# Fitting a helical minibinder to a Kribbella acetyltransferase

The starting design is a 93-residue minibinder that lays its second and third helices against a putative GNAT family acetyltransferase from Kribbella.

Target sequence: MDNDDVTVADAPEHHRYEARDASGALMGIATYRRTSDHITFLHTETMPEFQGRGVAGKVARQSLEDARAAGIKVRPACPYYIQYFEKHPEYADLLEGVAS

Starting binder: SKRKEVIRKFKEELREILEELKEESPEIKDFIDEYRDDLEELKDDFAKTIADFLEKENEELAEEHKRIYKKSLRDYVRFMAKKEERKRREALQ

Predicted structure:
Amino acid sequence: MDNDDVTVADAPEHHRYEARDASGALMGIATYRRTSDHITFLHTETMPEFQGRGVAGKVARQSLEDARAAGIKVRPACPYYIQYFEKHPEYADLLEGVAS
Amino acid sequence: SKRKEVIRKFKEELREILEELKEESPEIKDFIDEYRDDLEELKDDFAKTIADFLEKENEELAEEHKRIYKKSLRDYVRFMAKKEERKRREALQ
């Protein structure tokens, strides 16, 4: 069985998104603080043994798709998310403070 | 209250980190001085999250996140100071 699948899930009790492999091992996180109208991404981390596999990108994509579905704005307060928005302008409408 | 004291104490720790960072370079000092309000809001977000963990008796998570957020603040400030300085240089073209 291939164990390199990545499952990304919101863990609101820990104030973070979590990426896990098929065995349940934690591969990476994106910590946040959410209010009713926006989510601020405060820290991104990929565990050393899982670096180089695109884990942070998978977490960012899922978290931004969730924000779009929930109709909330995003504040990127960590370098990874700031750069992610620069590389992925299709998400620019999610940025807090962007006028409609 | 206990929540307010947790927030105050951790924000003071973060303020001390900002003072240390100002000594690294003029562009970091300029960034911290110019973006004081934005950084205050970020310190609020970090500290309130720590307080939320402690209110739920998640002391281990609170301590882990204190370590993470101190590192995150340093990384954010260093990254943004360089990014803002690069933007200023490009605007002069």

Binder helix 2 crosses the target's strands. Its Glu41 and Asp45 form salt bridges with target Arg75, its Asp52 pairs with target Arg33, and its Phe46 rests on target Leu42. Helix 3 runs from target His14, past His43, to the target helix bearing Ile82 and Glu86.

All structures here are computed, so every effect on binding is a prediction rather than a measurement. Each mutant alters the best binder so far, the incumbent.

## Around the target's histidines

Incorporating H65Y+S72G is predicted to reduce affinity. Binder His65 only grazes target His14 and Thr31, while binder Ser72 hydrogen-bonds to target His43. Glycine removes that hydroxyl and may loosen the helix, but the mutant cannot be placed reliably, and neither mutation can be blamed alone.

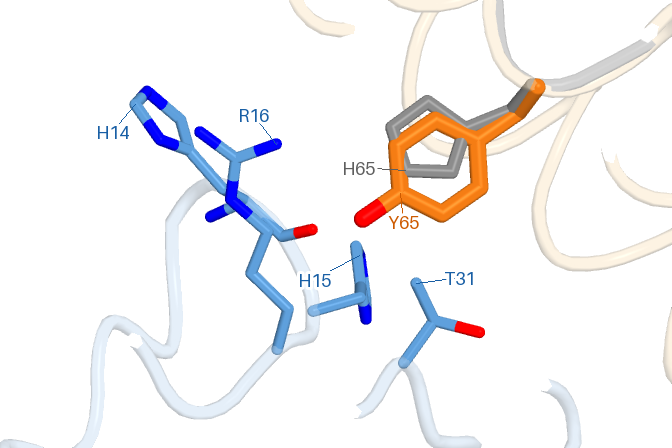
H65Y overlaid on the earlier pose near target His14, His15 and Thr31, with the old side chain gray, the new one orange and target residues blue. Dashes in these pictures mark polar contacts in a single prediction; only those that persist from model to model count as bonds in the text.

The K48E+F53L mutant is expected to bind about equally well, so the incumbent stays. Glutamate turns binder Lys48's packing against target Arg33 into a salt bridge, while leucine gives up binder Phe53's contacts with target His14 and His15. The binder shifts, and the gains and losses may cancel.

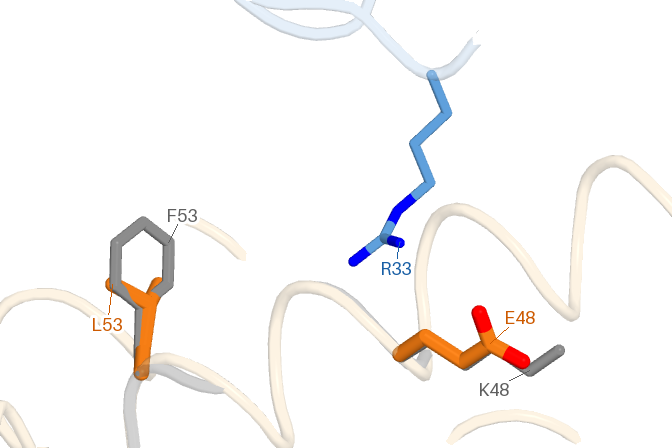
K48E+F53L with target Arg33, the old binder overlaid on the new pose.

Here is the prediction for L61Q: binding is flat, and the mutation is set aside. Binder Leu61 leans on target His14, whereas glutamine finds no lasting partner. The binder moves and its Asp38 gains a salt bridge to target Arg75, which may compensate.

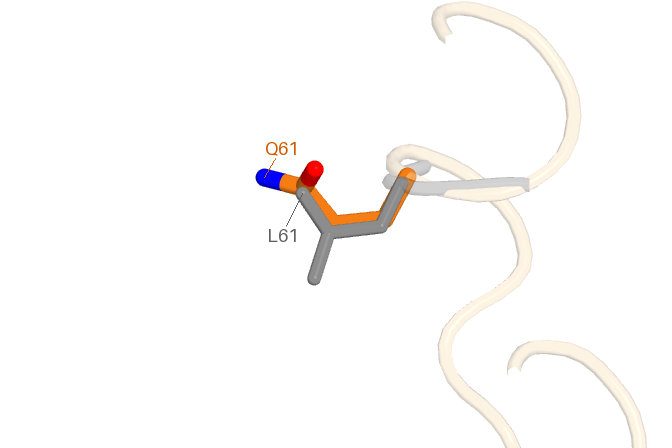
L61Q, the old binder overlaid on the new pose, with no target residue near enough to draw.

## The aromatic face of helix 3

Incorporating Y69L+F79W is predicted to boost affinity greatly, and this mutant becomes the incumbent. Binder Tyr69 lies against target Thr31 and Leu42, but its leucine replacement only brushes the latter. Where binder Phe79 meets target Pro79, Ile82 and Gln83, tryptophan settles among target Pro76, Ile82, Phe85, Glu86 and Leu95, hydrogen-bonding to Glu86.

An indole offers a broad nonpolar face and an NH donor, a plausible match for a greasy patch with an acidic rim. Still, both mutations arrive together and the pose changes: binder Glu41 gains a hydrogen bond to target His38, while binder Phe53 leaves target His14 and His15.

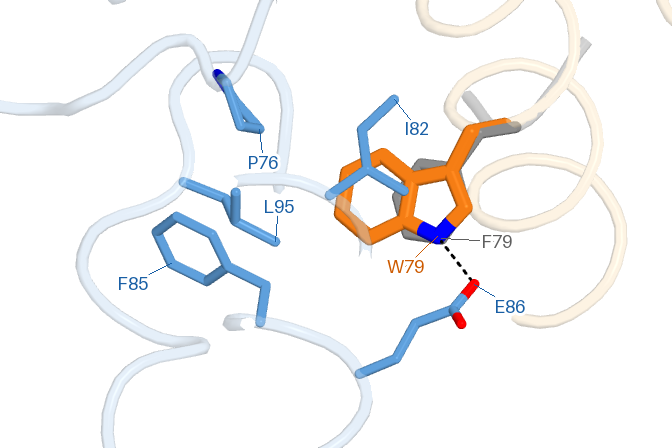
F79W among target Pro76, Ile82, Phe85, Glu86 and Leu95, the old binder overlaid on the new pose.

The Y76I mutant is expected to bind far worse. Binder Tyr76 now sits against target Pro76 and Ala77. A shorter, branched isoleucine probably cannot cover that surface, though no dependable pose emerges to show it.

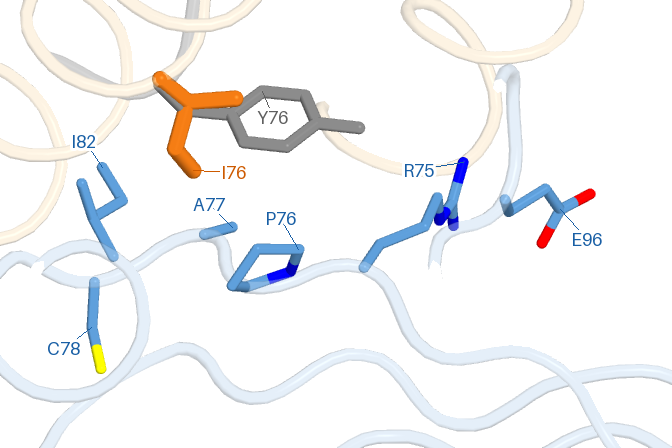
Y76I overlaid on the earlier pose near target Pro76, Ala77 and Ile82.

For W79M, predicted binding is sharply down. Methionine only skims the target patch that binder Trp79 fills, and the hydrogen bond to target Glu86 disappears. With binder Leu69 unchanged, this shows that the tryptophan itself matters in the model.

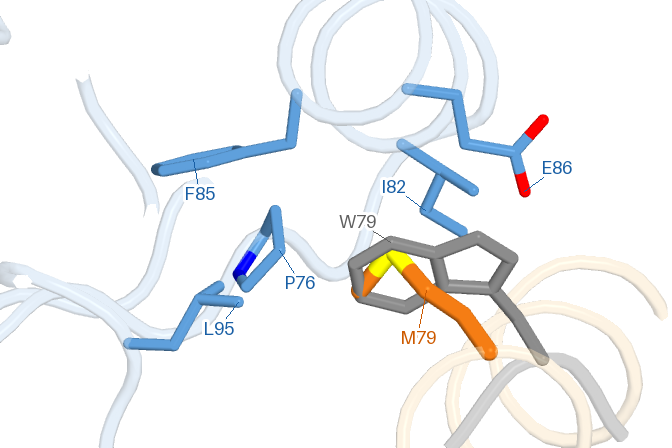
W79M with target Pro76, Ile82, Phe85, Glu86 and Leu95.

## Over target Leu42 and Ala77

Incorporating F46Y is predicted to reduce affinity greatly. Binder Phe46 spans target Leu42 and Ala77, but tyrosine keeps only the leucine contact. Its hydroxyl may be unwelcome in this nonpolar spot, and the binder shifts, losing hydrogen bonds to target His38 and Arg75.

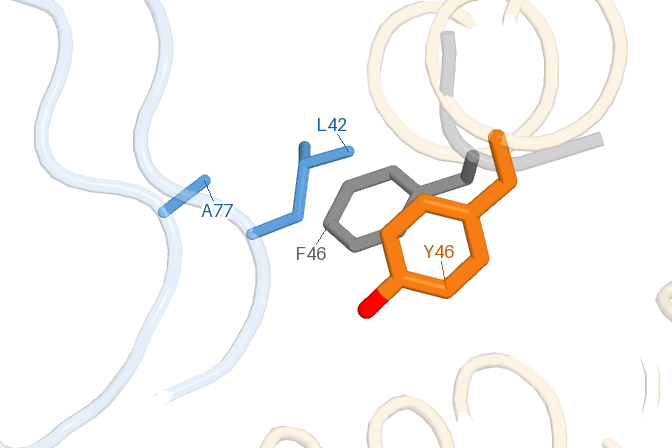
F46Y beside target Leu42 and Ala77.

The F46L mutant also binds far worse in the model. Leucine likewise holds target Leu42 and misses Ala77, suggesting that this position needs the reach of a ring as well as hydrophobicity.

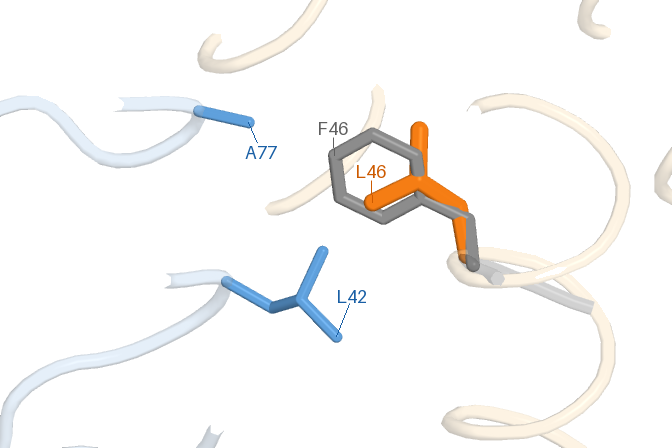
F46L beside target Leu42 and Ala77.

Here is the prediction for Y35L+Y76L: binding is steeply down. Binder position 35 loses its faint touch on target Gly97. Leucine at binder position 76 keeps target Ala77 but trades Pro76 for Cys78 and Pro79. The accompanying shift breaks helix 2's hydrogen bonds to target His38 and Arg75, a possible cost that cannot be assigned to either mutation alone.

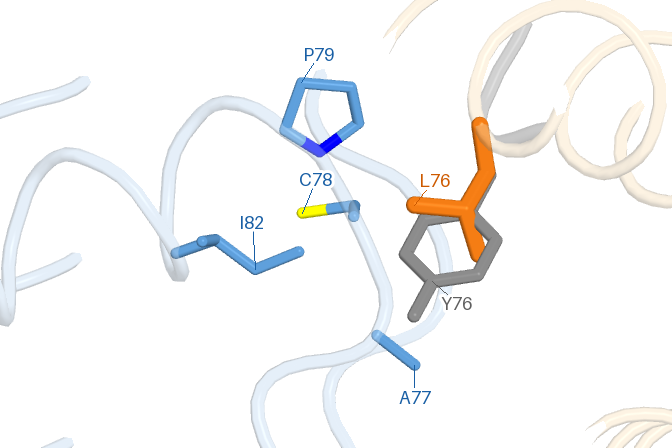
Y76L with target Ala77, Cys78, Pro79 and Ile82, the old binder overlaid on the new pose.

Incorporating Y76N is expected to cut affinity severely. Asparagine hydrogen-bonds to the backbone of target Ala77 and meets Pro79, but the tyrosine's packing against target Pro76 is gone and the binder moves. A new polar bond apparently cannot replace the ring's fit.

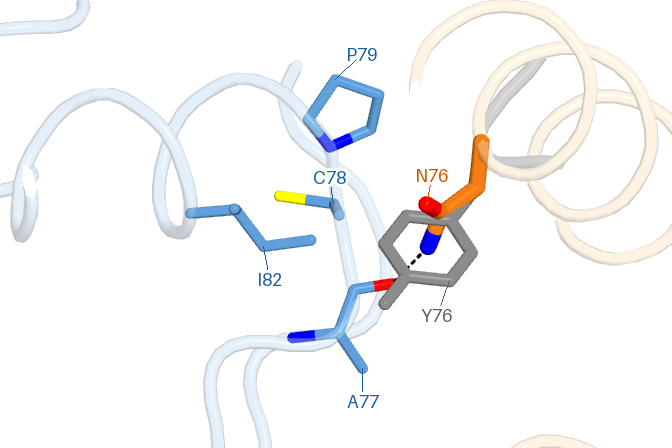
Y76N with target Ala77, Cys78, Pro79 and Ile82, the old binder overlaid on the new pose.

## Around target Arg33 and Arg75

The D52E mutant is predicted to bind far worse. Both acids form a salt bridge with target Arg33, so the direct contact does not explain the drop. The longer side chain may disturb its neighbors: binder Asp45 leaves target Leu42, and binder Lys48 loses a backbone hydrogen bond to target Arg33.

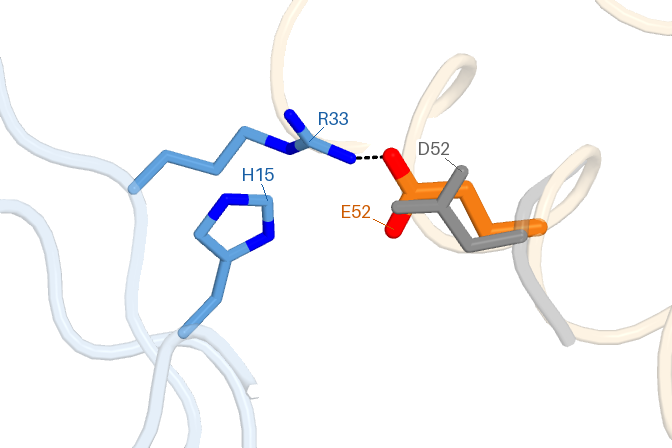
D52E near target His15 and Arg33.

For D45W, computed binding is down by a wide margin. Binder Asp45 tucks against target Arg33 and Leu42 while pairing with Arg75. Tryptophan removes the charge and adds bulk. Either could be responsible, since the mutant has no trustworthy placement.

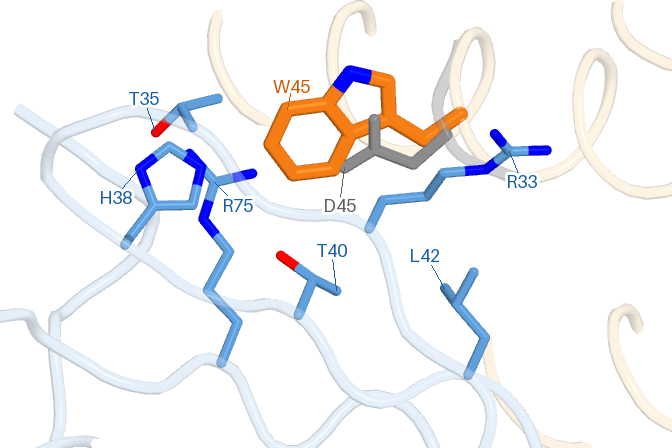
D45W among target Arg33, His38, Thr40, Leu42 and Arg75.

Incorporating D38I+K87R is predicted to reduce affinity. Isoleucine rests against target Arg75, replacing binder Asp38's backbone hydrogen bond to it. Arginine packs against target Val98 and bonds to its backbone, where binder Lys87 hardly reaches. These gains may be outweighed by losses nearby, as binder Glu41 drops its hydrogen bond to target His38 and binder Asp45 leaves target Leu42.

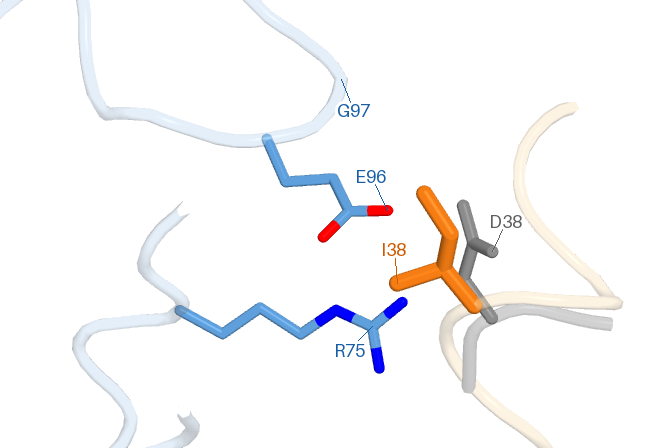
D38I near target Arg75, Glu96 and Gly97.

The Y76W mutant is expected to bind far worse. Binder Tyr76 fits against target Pro76 and Ala77, while tryptophan yields no convincing arrangement. Since smaller replacements also fare badly, the site seems to favor tyrosine's particular shape.

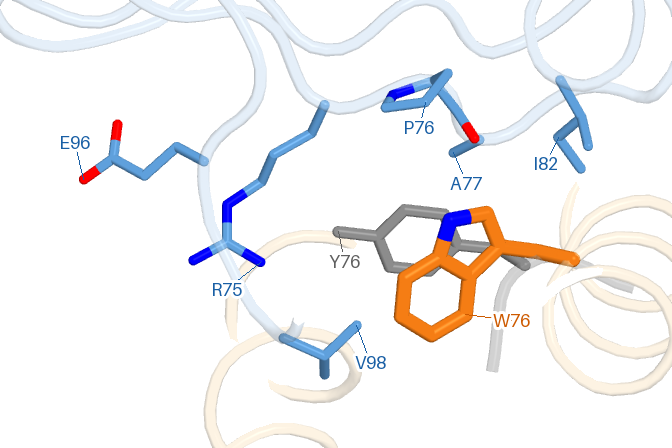
Y76W near target Arg75, Pro76, Ala77 and Ile82.

Here is the prediction for D38L: binding is sharply down. Leucine makes only glancing contact with target Arg75, and the backbone hydrogen bond is lost. As in the mutant carrying D38I, binder Glu41 loses its bond to target His38 and binder Asp45 leaves target Leu42. An acid near the arginine may help seat this stretch of helix 2.

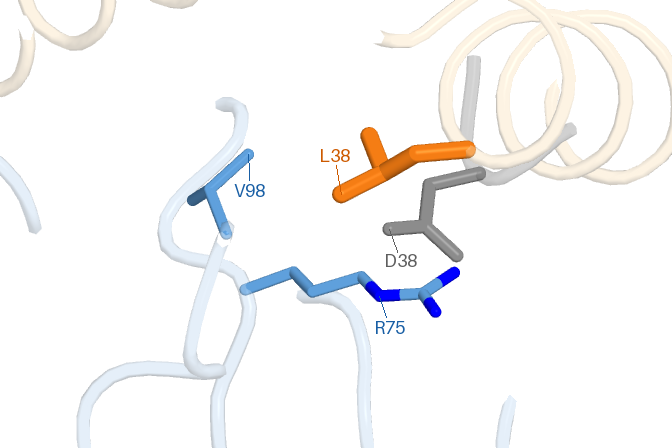
D38L near target Arg75 and Val98.

Incorporating T49V is predicted to boost affinity, making this mutant the incumbent. Binder Thr49 sits loosely by target Thr31, Arg33 and Leu42, whereas valine packs against that threonine and leucine. Swapping a hydroxyl for a methyl preserves the branched shape and probably suits this partly nonpolar surface better. Elsewhere, binder Asp38 gains a salt bridge to target Arg75, although binder Lys48 loses its backbone hydrogen bond to target Arg33 and brings a like charge near it.

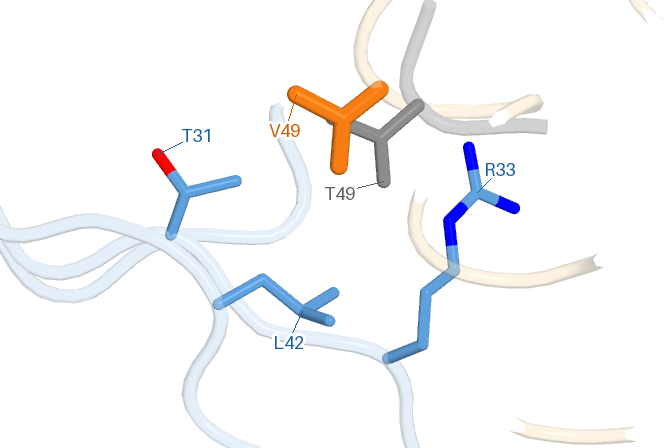
T49V with target Thr31, Arg33 and Leu42.

## The whole interface

The best design carries T49V+Y69L+F79W. It is predicted to bind far better than the start, with a confidently modeled interface.

Final binder: SKRKEVIRKFKEELREILEELKEESPEIKDFIDEYRDDLEELKDDFAKVIADFLEKENEELAEEHKRILKKSLRDYVRWMAKKEERKRREALQ

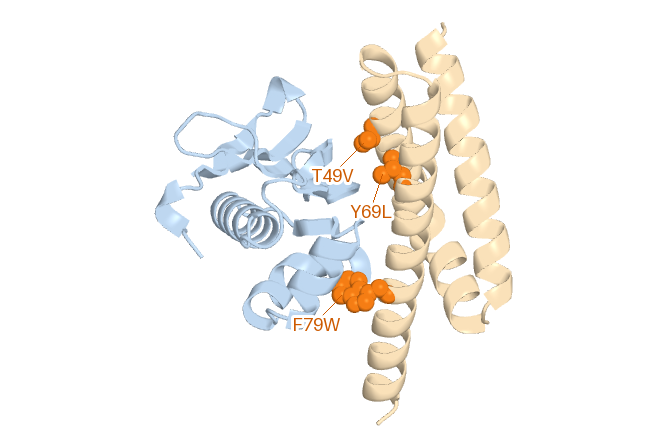
The final complex, with the target pale blue, the binder pale orange and side chains that differ from the start as orange spheres.

The predictions favor a binder anchored by closely fitted aromatics. Binder Trp79 covers the patch around target Ile82, Phe85 and Leu95 and donates a hydrogen bond to Glu86. Binder Tyr76 lies on target Pro76 and Ala77, and binder Phe46 bridges target Leu42 and Ala77. Beside it, binder position 49 does better with a small nonpolar valine. Binder Leu69 is carried along, but its own contribution is untested.

Around this core, the predictions favor acids on helix 2: binder Asp38, Glu41, Asp45 and Asp52 facing target Arg75 and Arg33. They disfavor resizing the aromatic anchors, adding a hydroxyl at binder position 46, putting hydrophobic side chains at 38 or 45, and even lengthening the acid at 52. Contacts with target His14 and His15 appear dispensable.